Q: The target is tRNA 2-thiouridine synthesizing protein B from Thalassotalea: MTTLHLIRDSVLINNTITLALTNLAPDDVIVLLDDGCYNVNQDFIKEIQIKVPYTQCFAIEPHMRARSLPTTNLNLISYSDLLDLLFNHNNVITWQ

The starting binder is a nanobody, numbered sequentially along its chain: EVQLVESGGGLVQAGGSLRLSCVASGISLSGDILAWYRQPPGNERDWVATILDDSTQYADSVKGRFTVSRDNAKNTLYLQMNSLEPEDTATYYCWDLLNNIWGQGTLVTVSS

A: Every structure and effect described here comes from computation, not measurement.

Q: Give me a call on the binder's Ser55 to Asn: keep, cut, or indifferent?

A: Cut; predicted binding worsens. Ser55, in CDR2, lies against the target's helical residues Tyr79 and Ser80. With Asn, no reliable binding pose emerges, so there are no new contacts to compare. A larger polar side chain may be awkward here.

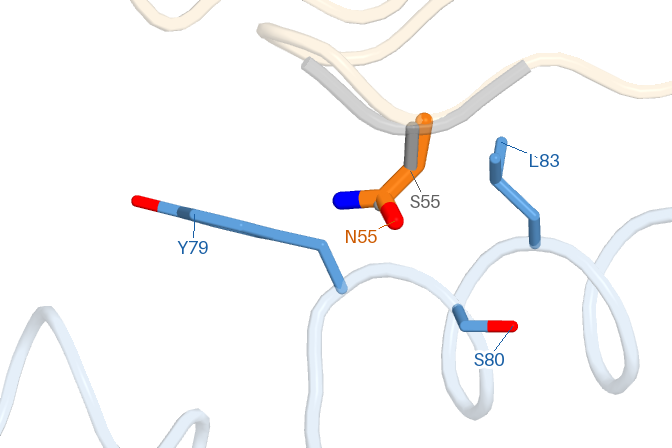
Ser55 to Asn beside the target's Tyr79, Ser80 and Leu83, with the old side chain in gray, the new one in orange and target residues in blue. Each close-up shows one of several predicted models, with close polar atoms joined by dashes; the description keeps to bonds found in a majority of the models.

Q: Does the Ser55 to Val variant retain less affinity than its parent, the best design so far?

A: No, it is predicted to hold more, and becomes the parent. Val keeps serine's contacts with the target's Tyr79 and Ser80 and also reaches Leu83, suggesting that a compact nonpolar group suits this spot. In CDR3, the binder's Asn99 gains a hydrogen bond to the target's Gln96.

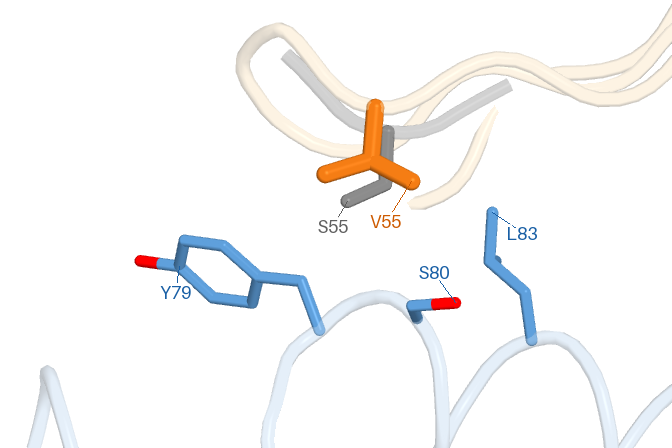
Ser55 to Val, with the target's Tyr79, Ser80 and Leu83.

Q: If we make Leu52 to Ile, Leu98 to Val and Asn99 to Trp together, do we lose affinity?

A: Yes, predicted affinity falls sharply. In the parent, CDR2's Leu52 rests on the target's Tyr79, Leu82 and Leu83. CDR3's Leu98 meets the target's Arg8 and Leu33, with a backbone hydrogen bond to Thr94, while Asn99 bonds to the target's Gln96. The variant has no dependable pose, and this step cannot assign blame to any one mutation.

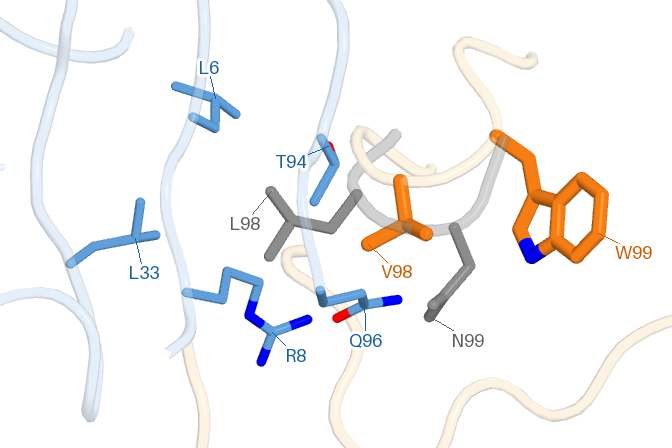
Leu98 to Val and Asn99 to Trp, with the target's Leu6, Arg8, Leu33, Thr94 and Gln96.

Q: Does Leu52 to Ile alone strengthen or weaken the complex?

A: Neither, by prediction, so the parent keeps Leu. Ile holds on to the target's Tyr79 and Leu83 but lets go of Leu82. A hydrophobic side chain of the same size seems sufficient, which points to the CDR3 mutations, or the combination, as the trouble in the previous step.

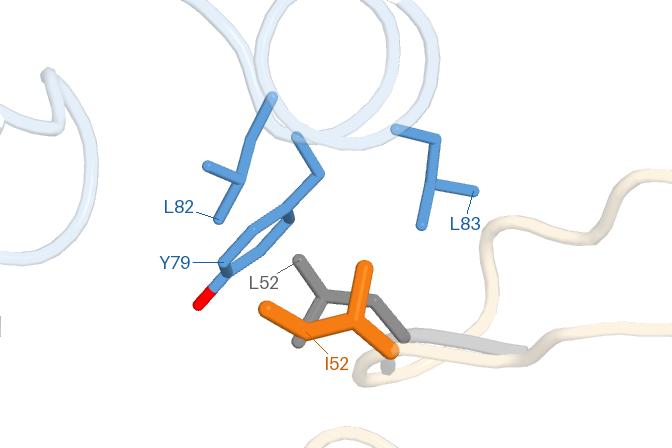
Leu52 to Ile, with the target's Tyr79, Leu82 and Leu83.

Q: Is the Asp53 to Glu variant worth pursuing?

A: Yes, it is predicted to bind better, and Glu53 is carried forward. Both versions of this CDR2 residue lie against the target's Tyr79, so the contacts don't explain the gain. The extra methylene might sit more comfortably along the ring while keeping the same charge.

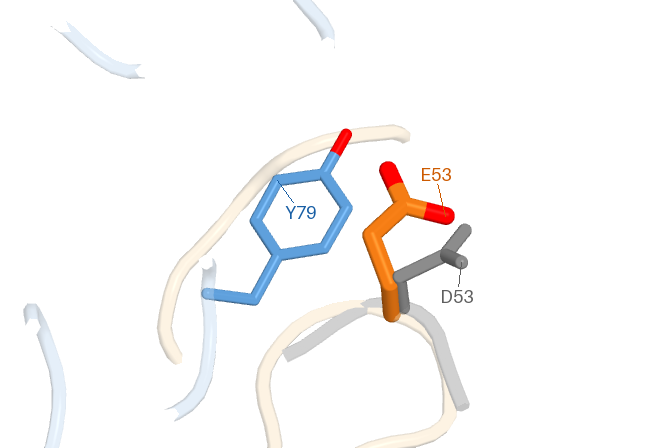
Asp53 to Glu, with the target's Tyr79.

Q: Suppose Ile33 to Leu is introduced into the binder. What happens to its binding?

A: It is expected to weaken greatly. The binder's Ile33, in CDR1, sits against the target's Leu86, and with Leu the complex has no well-defined pose. The two side chains share size and hydrophobicity, so the position of the branch probably matters.

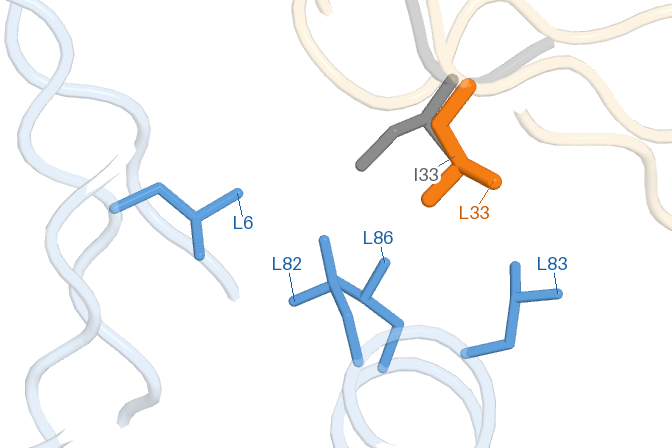
The binder's Ile33 to Leu, with the target's Leu6, Leu82, Leu83 and Leu86.

Q: What's the call on the binder's Ile33 to Met: keep, cut, or indifferent?

A: Cut; predicted binding is far worse. Again, the pose with its contact to the target's Leu86 gives way to an uncertain one. Met is nonpolar but unbranched and flexible. Isoleucine branches right next to the backbone, which may help both the fit and the nanobody's local shape.

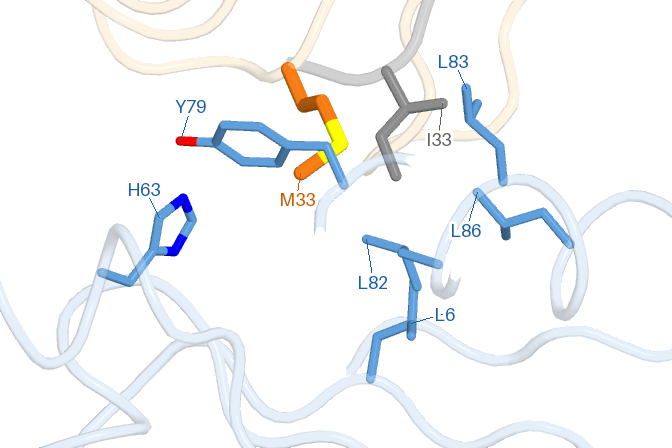
The binder's Ile33 to Met, with the target's Leu6, His63, Tyr79, Leu82, Leu83 and Leu86.

Q: Does the Leu98 to Asp variant retain less affinity than the parent?

A: Yes, much less in the prediction. Asp forms a salt bridge with the target's Arg8 and keeps the backbone hydrogen bond that Leu98 now makes to the target's Gln96. However, the contact with the target's Leu33 goes, as does the bond from the binder's Asn99 to Gln96. The charge pair apparently cannot repay the lost nonpolar packing and the cost of stripping water from a carboxylate.

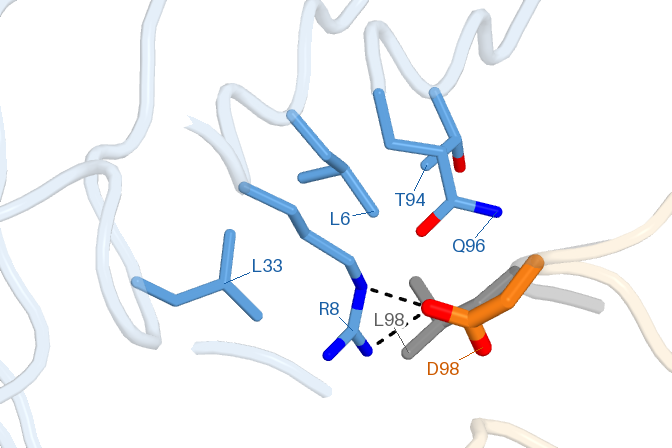
Leu98 to Asp, with the target's Leu6, Arg8, Leu33, Thr94 and Gln96.

Q: If we change Asn99 to Thr, do we lose affinity?

A: Yes, computed affinity falls. Asn99 hydrogen-bonds to Gln96, the last residue of the target, whereas Thr makes no lasting contact. Thr can form hydrogen bonds too, but its hydroxyl probably lacks the reach of the amide.

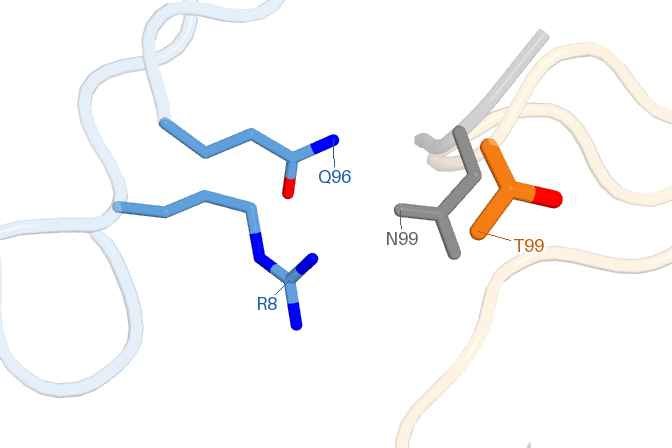
Asn99 to Thr, with the target's Arg8 and Gln96.

Q: Does Leu97 to Lys strengthen or weaken the complex?

A: It weakens the modelled complex. Leu97, in CDR3, presses against the target's Leu86, while Lys only grazes Leu86 and Thr94. The neighbouring binder residue, Leu98, also loses its backbone bond to the target's Gln96. A charged, flexible side chain seems a poor partner for this nonpolar surface and may unsettle the loop.

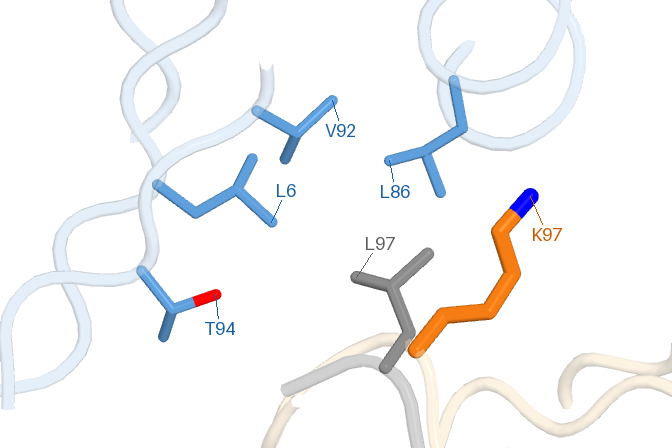
Leu97 to Lys, with the target's Leu6, Leu86, Val92 and Thr94.

Q: Is Leu52 to Ser worth pursuing for binding?

A: No, it is predicted to bind far worse. Leu52 covers the target's Tyr79, Leu82 and Leu83, and the Ser variant finds no convincing pose. Since Ile is tolerated, the likely problem is that a small polar residue leaves this hydrophobic patch unfilled.

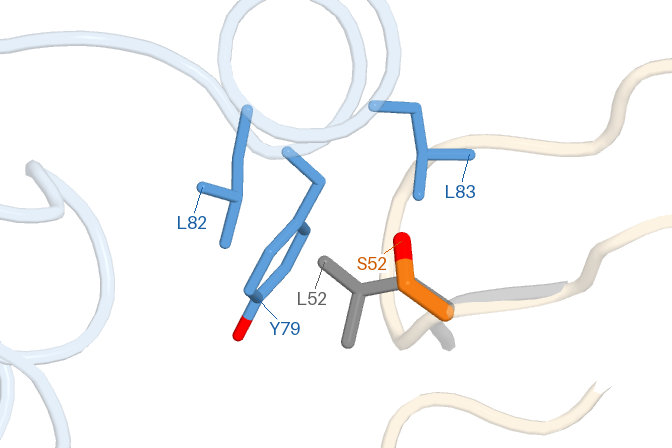
Leu52 to Ser, laid onto the parent's pose, with the target's Tyr79, Leu82 and Leu83.

Q: Suppose Ser30 to Asp, Leu52 to Phe and Leu98 to Phe go in together. What happens?

A: Binding is expected to improve, and all three pass into the new parent. Position 30, in CDR1, has no stable target contact before or after. Phe52 meets the target's Tyr79, Leu82 and Leu83, just as Leu does. Phe98 keeps the target's Arg8 and Leu33 and the backbone bond to Gln96, and extends onto the strand residues Leu6 and Thr94. That wider coverage is a plausible source of the gain, though this step cannot separate the mutations.

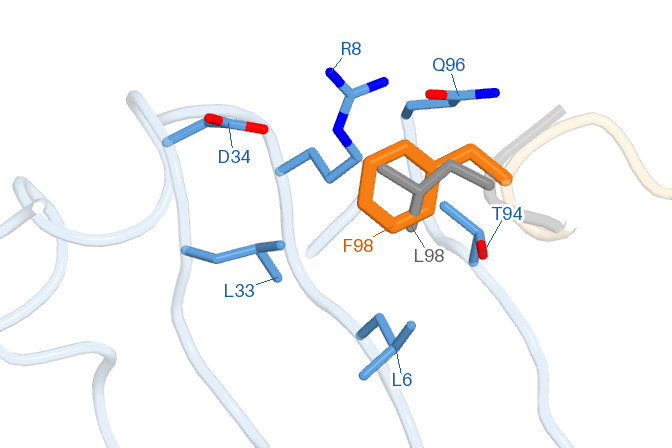
Leu98 to Phe, with the target's Leu6, Arg8, Leu33, Asp34, Thr94 and Gln96.

Q: Keep, cut, or indifferent on Asp54 to Pro?

A: Cut; predicted binding drops steeply. In CDR2, Asp54 only brushes the target's Tyr79. Pro settles against that ring, and the binder's Ile33 picks up the target's Leu83. But the binder's Glu53 leaves Tyr79, and its Val55 leaves the target's Ser80. Proline's constrained backbone probably reshapes the turn at its neighbours' expense.

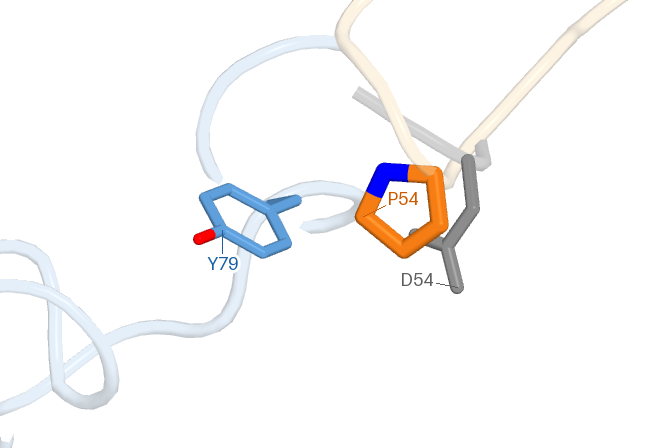
Asp54 to Pro, with the target's Tyr79.

Q: Does a binder with Ile33 to Met, Phe52 to Trp and Gln57 to Met retain less affinity than the parent?

A: Yes, it is predicted to retain far less. Met33 shifts from the target's Leu86 to Leu82 and Leu83. Trp52 keeps the target's Tyr79 but trades Leu82 and Leu83 for its Leu33 and His63. In CDR2, Met57 touches the target's Tyr79 and Leu83 but cannot make glutamine's hydrogen bond to Asp84.

Elsewhere, the binder's Val55 loses the target's Ser80 and Leu83, its Phe98 loses the backbone bond to Gln96, and its Glu53 comes near the target's like-charged Asp34. The whole interface seems to slip. Met33 is already damaging alone in an earlier parent, so the other mutations cannot be judged individually.

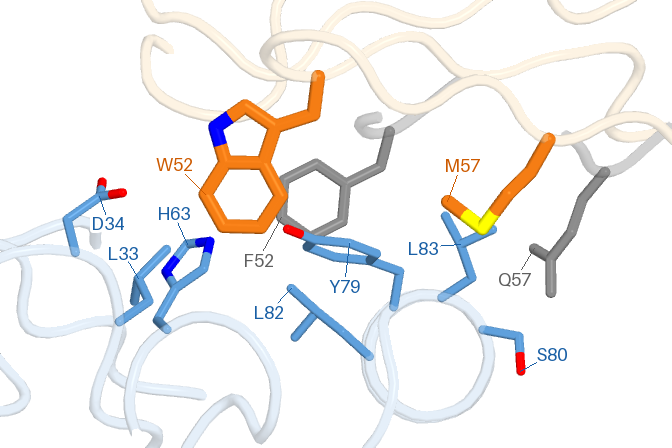
Phe52 to Trp and Gln57 to Met, with the target's Leu33, Asp34, His63, Tyr79, Ser80, Leu82 and Leu83.

Q: If we make Val55 to Arg, do we lose affinity?

A: Yes, modelled affinity falls a long way. Val55 nestles against the target's Tyr79, Ser80 and Leu83, whereas Arg yields no trustworthy pose. Together with the Ser and Asn results, this suggests a site that prefers a small nonpolar group and copes badly with larger polar or charged ones.

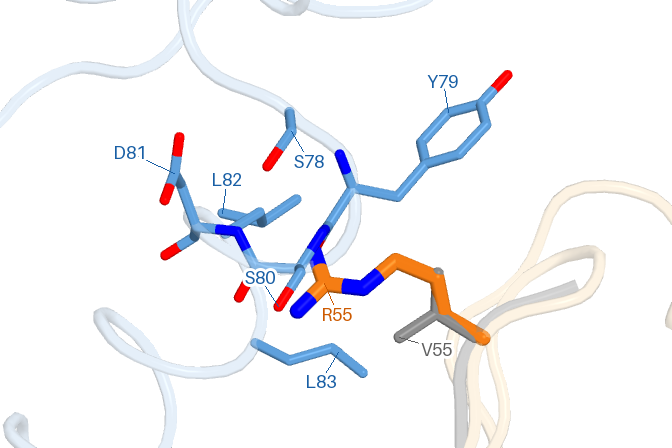
Val55 to Arg, laid onto the parent's pose, with the target's Ser78, Tyr79, Ser80, Asp81, Leu82 and Leu83.

Q: Does Asp32 to Leu strengthen or weaken the complex?

A: It is predicted to strengthen it, and Leu32 joins the parent. Asp32, in CDR1, has no persistent contact with the target, and Leu just skims the target's Arg8. So light a touch hardly explains the gain; an effect on the nanobody's own loop packing is possible.

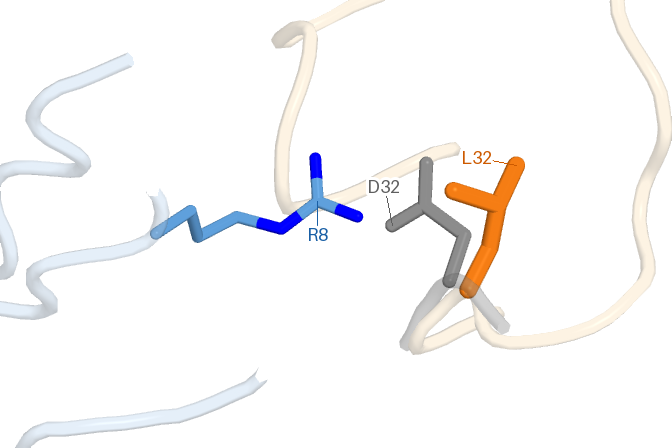
Asp32 to Leu, with the target's Arg8.

Q: Is the Phe52 to Ala variant worth pursuing?

A: No, its predicted binding is much worse. Ala keeps the target's Tyr79 but loses Leu82 and Leu83. The binder's Ile33 gains a contact with Leu82, evidently without making up the difference. Since Ala is nonpolar and still fares badly, position 52 seems to need bulk as well as hydrophobicity.

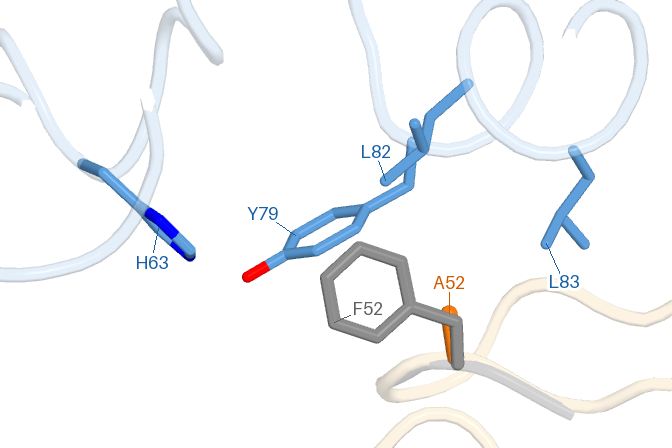
Phe52 to Ala, with the target's His63, Tyr79, Leu82 and Leu83.

Q: Suppose Phe98 goes back to Leu. What happens to binding?

A: It is expected to weaken. Leu keeps the target's Arg8 but gives up packing against Leu6, Leu33 and Thr94, and its backbone bond moves from Gln96 to Thr94. This step isolates position 98 and supports a real contribution from the ring in these predictions, probably because it spans more of the target's strands.

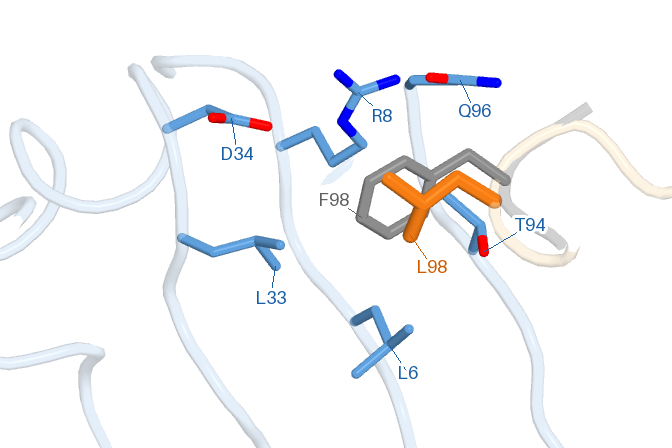
Phe98 to Leu, with the target's Leu6, Arg8, Leu33, Asp34, Thr94 and Gln96.

Q: And the call on Leu32 to Val: keep, cut, or indifferent?

A: Cut; predicted binding worsens. Leucine's faint contact with the target's Arg8 disappears with the shorter Val. Simply being nonpolar seems insufficient, so leucine's reach or shape may matter, though the contacts offer little evidence.

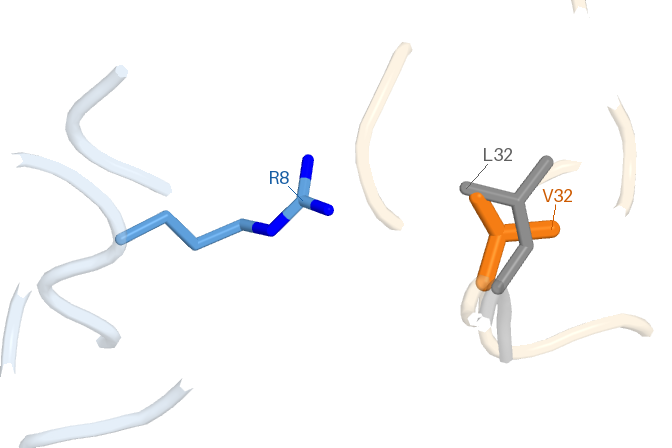
Leu32 to Val, with the target's Arg8.

Q: Which design comes out best overall?

A: The one carrying Ser30 to Asp, Asp32 to Leu, Leu52 to Phe, Asp53 to Glu, Ser55 to Val and Leu98 to Phe. It is predicted to bind far better than the starting nanobody, with a confidently modelled interface.

Its sequence is: EVQLVESGGGLVQAGGSLRLSCVASGISLDGLILAWYRQPPGNERDWVATIFEDVTQYADSVKGRFTVSRDNAKNTLYLQMNSLEPEDTATYYCWDLFNNIWGQGTLVTVSS

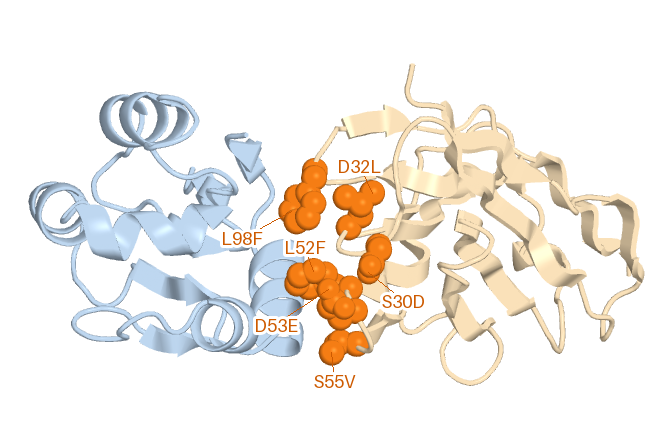
The whole final complex, with the target in pale blue, the binder in pale orange and side chains that differ from the start as orange spheres.

Q: What does this target want from a binder?

A: The predictions favor close-fitting nonpolar cover along the target's helical face from Tyr79 to Phe87. On the binder, that means a bulky hydrophobic residue at 52, a compact Val at 55, Ile in particular at 33, and Leu at 97. Glu is preferred to Asp at 53, beside the target's Tyr79. The binder's framework Trp47 meets the target's Phe87, its Thr50 meets Leu83, and its Gln57 hydrogen-bonds to Asp84, though none of these is tested alone.

On the target's neighbouring strands and loops, the predictions favor the binder's Phe98 spread across Leu6, Arg8, Leu33 and Thr94, with its backbone and the binder's Asn99 both bonding to Gln96. Leu is preferred at binder position 32 for unclear reasons, and Asp30 has no demonstrated benefit of its own.

They disfavor small residues at binder position 52, larger polar ones at 55, Leu or Met at 33, Pro at 54, Thr at 99, and charge at 97 or 98, even when that charge makes a salt bridge.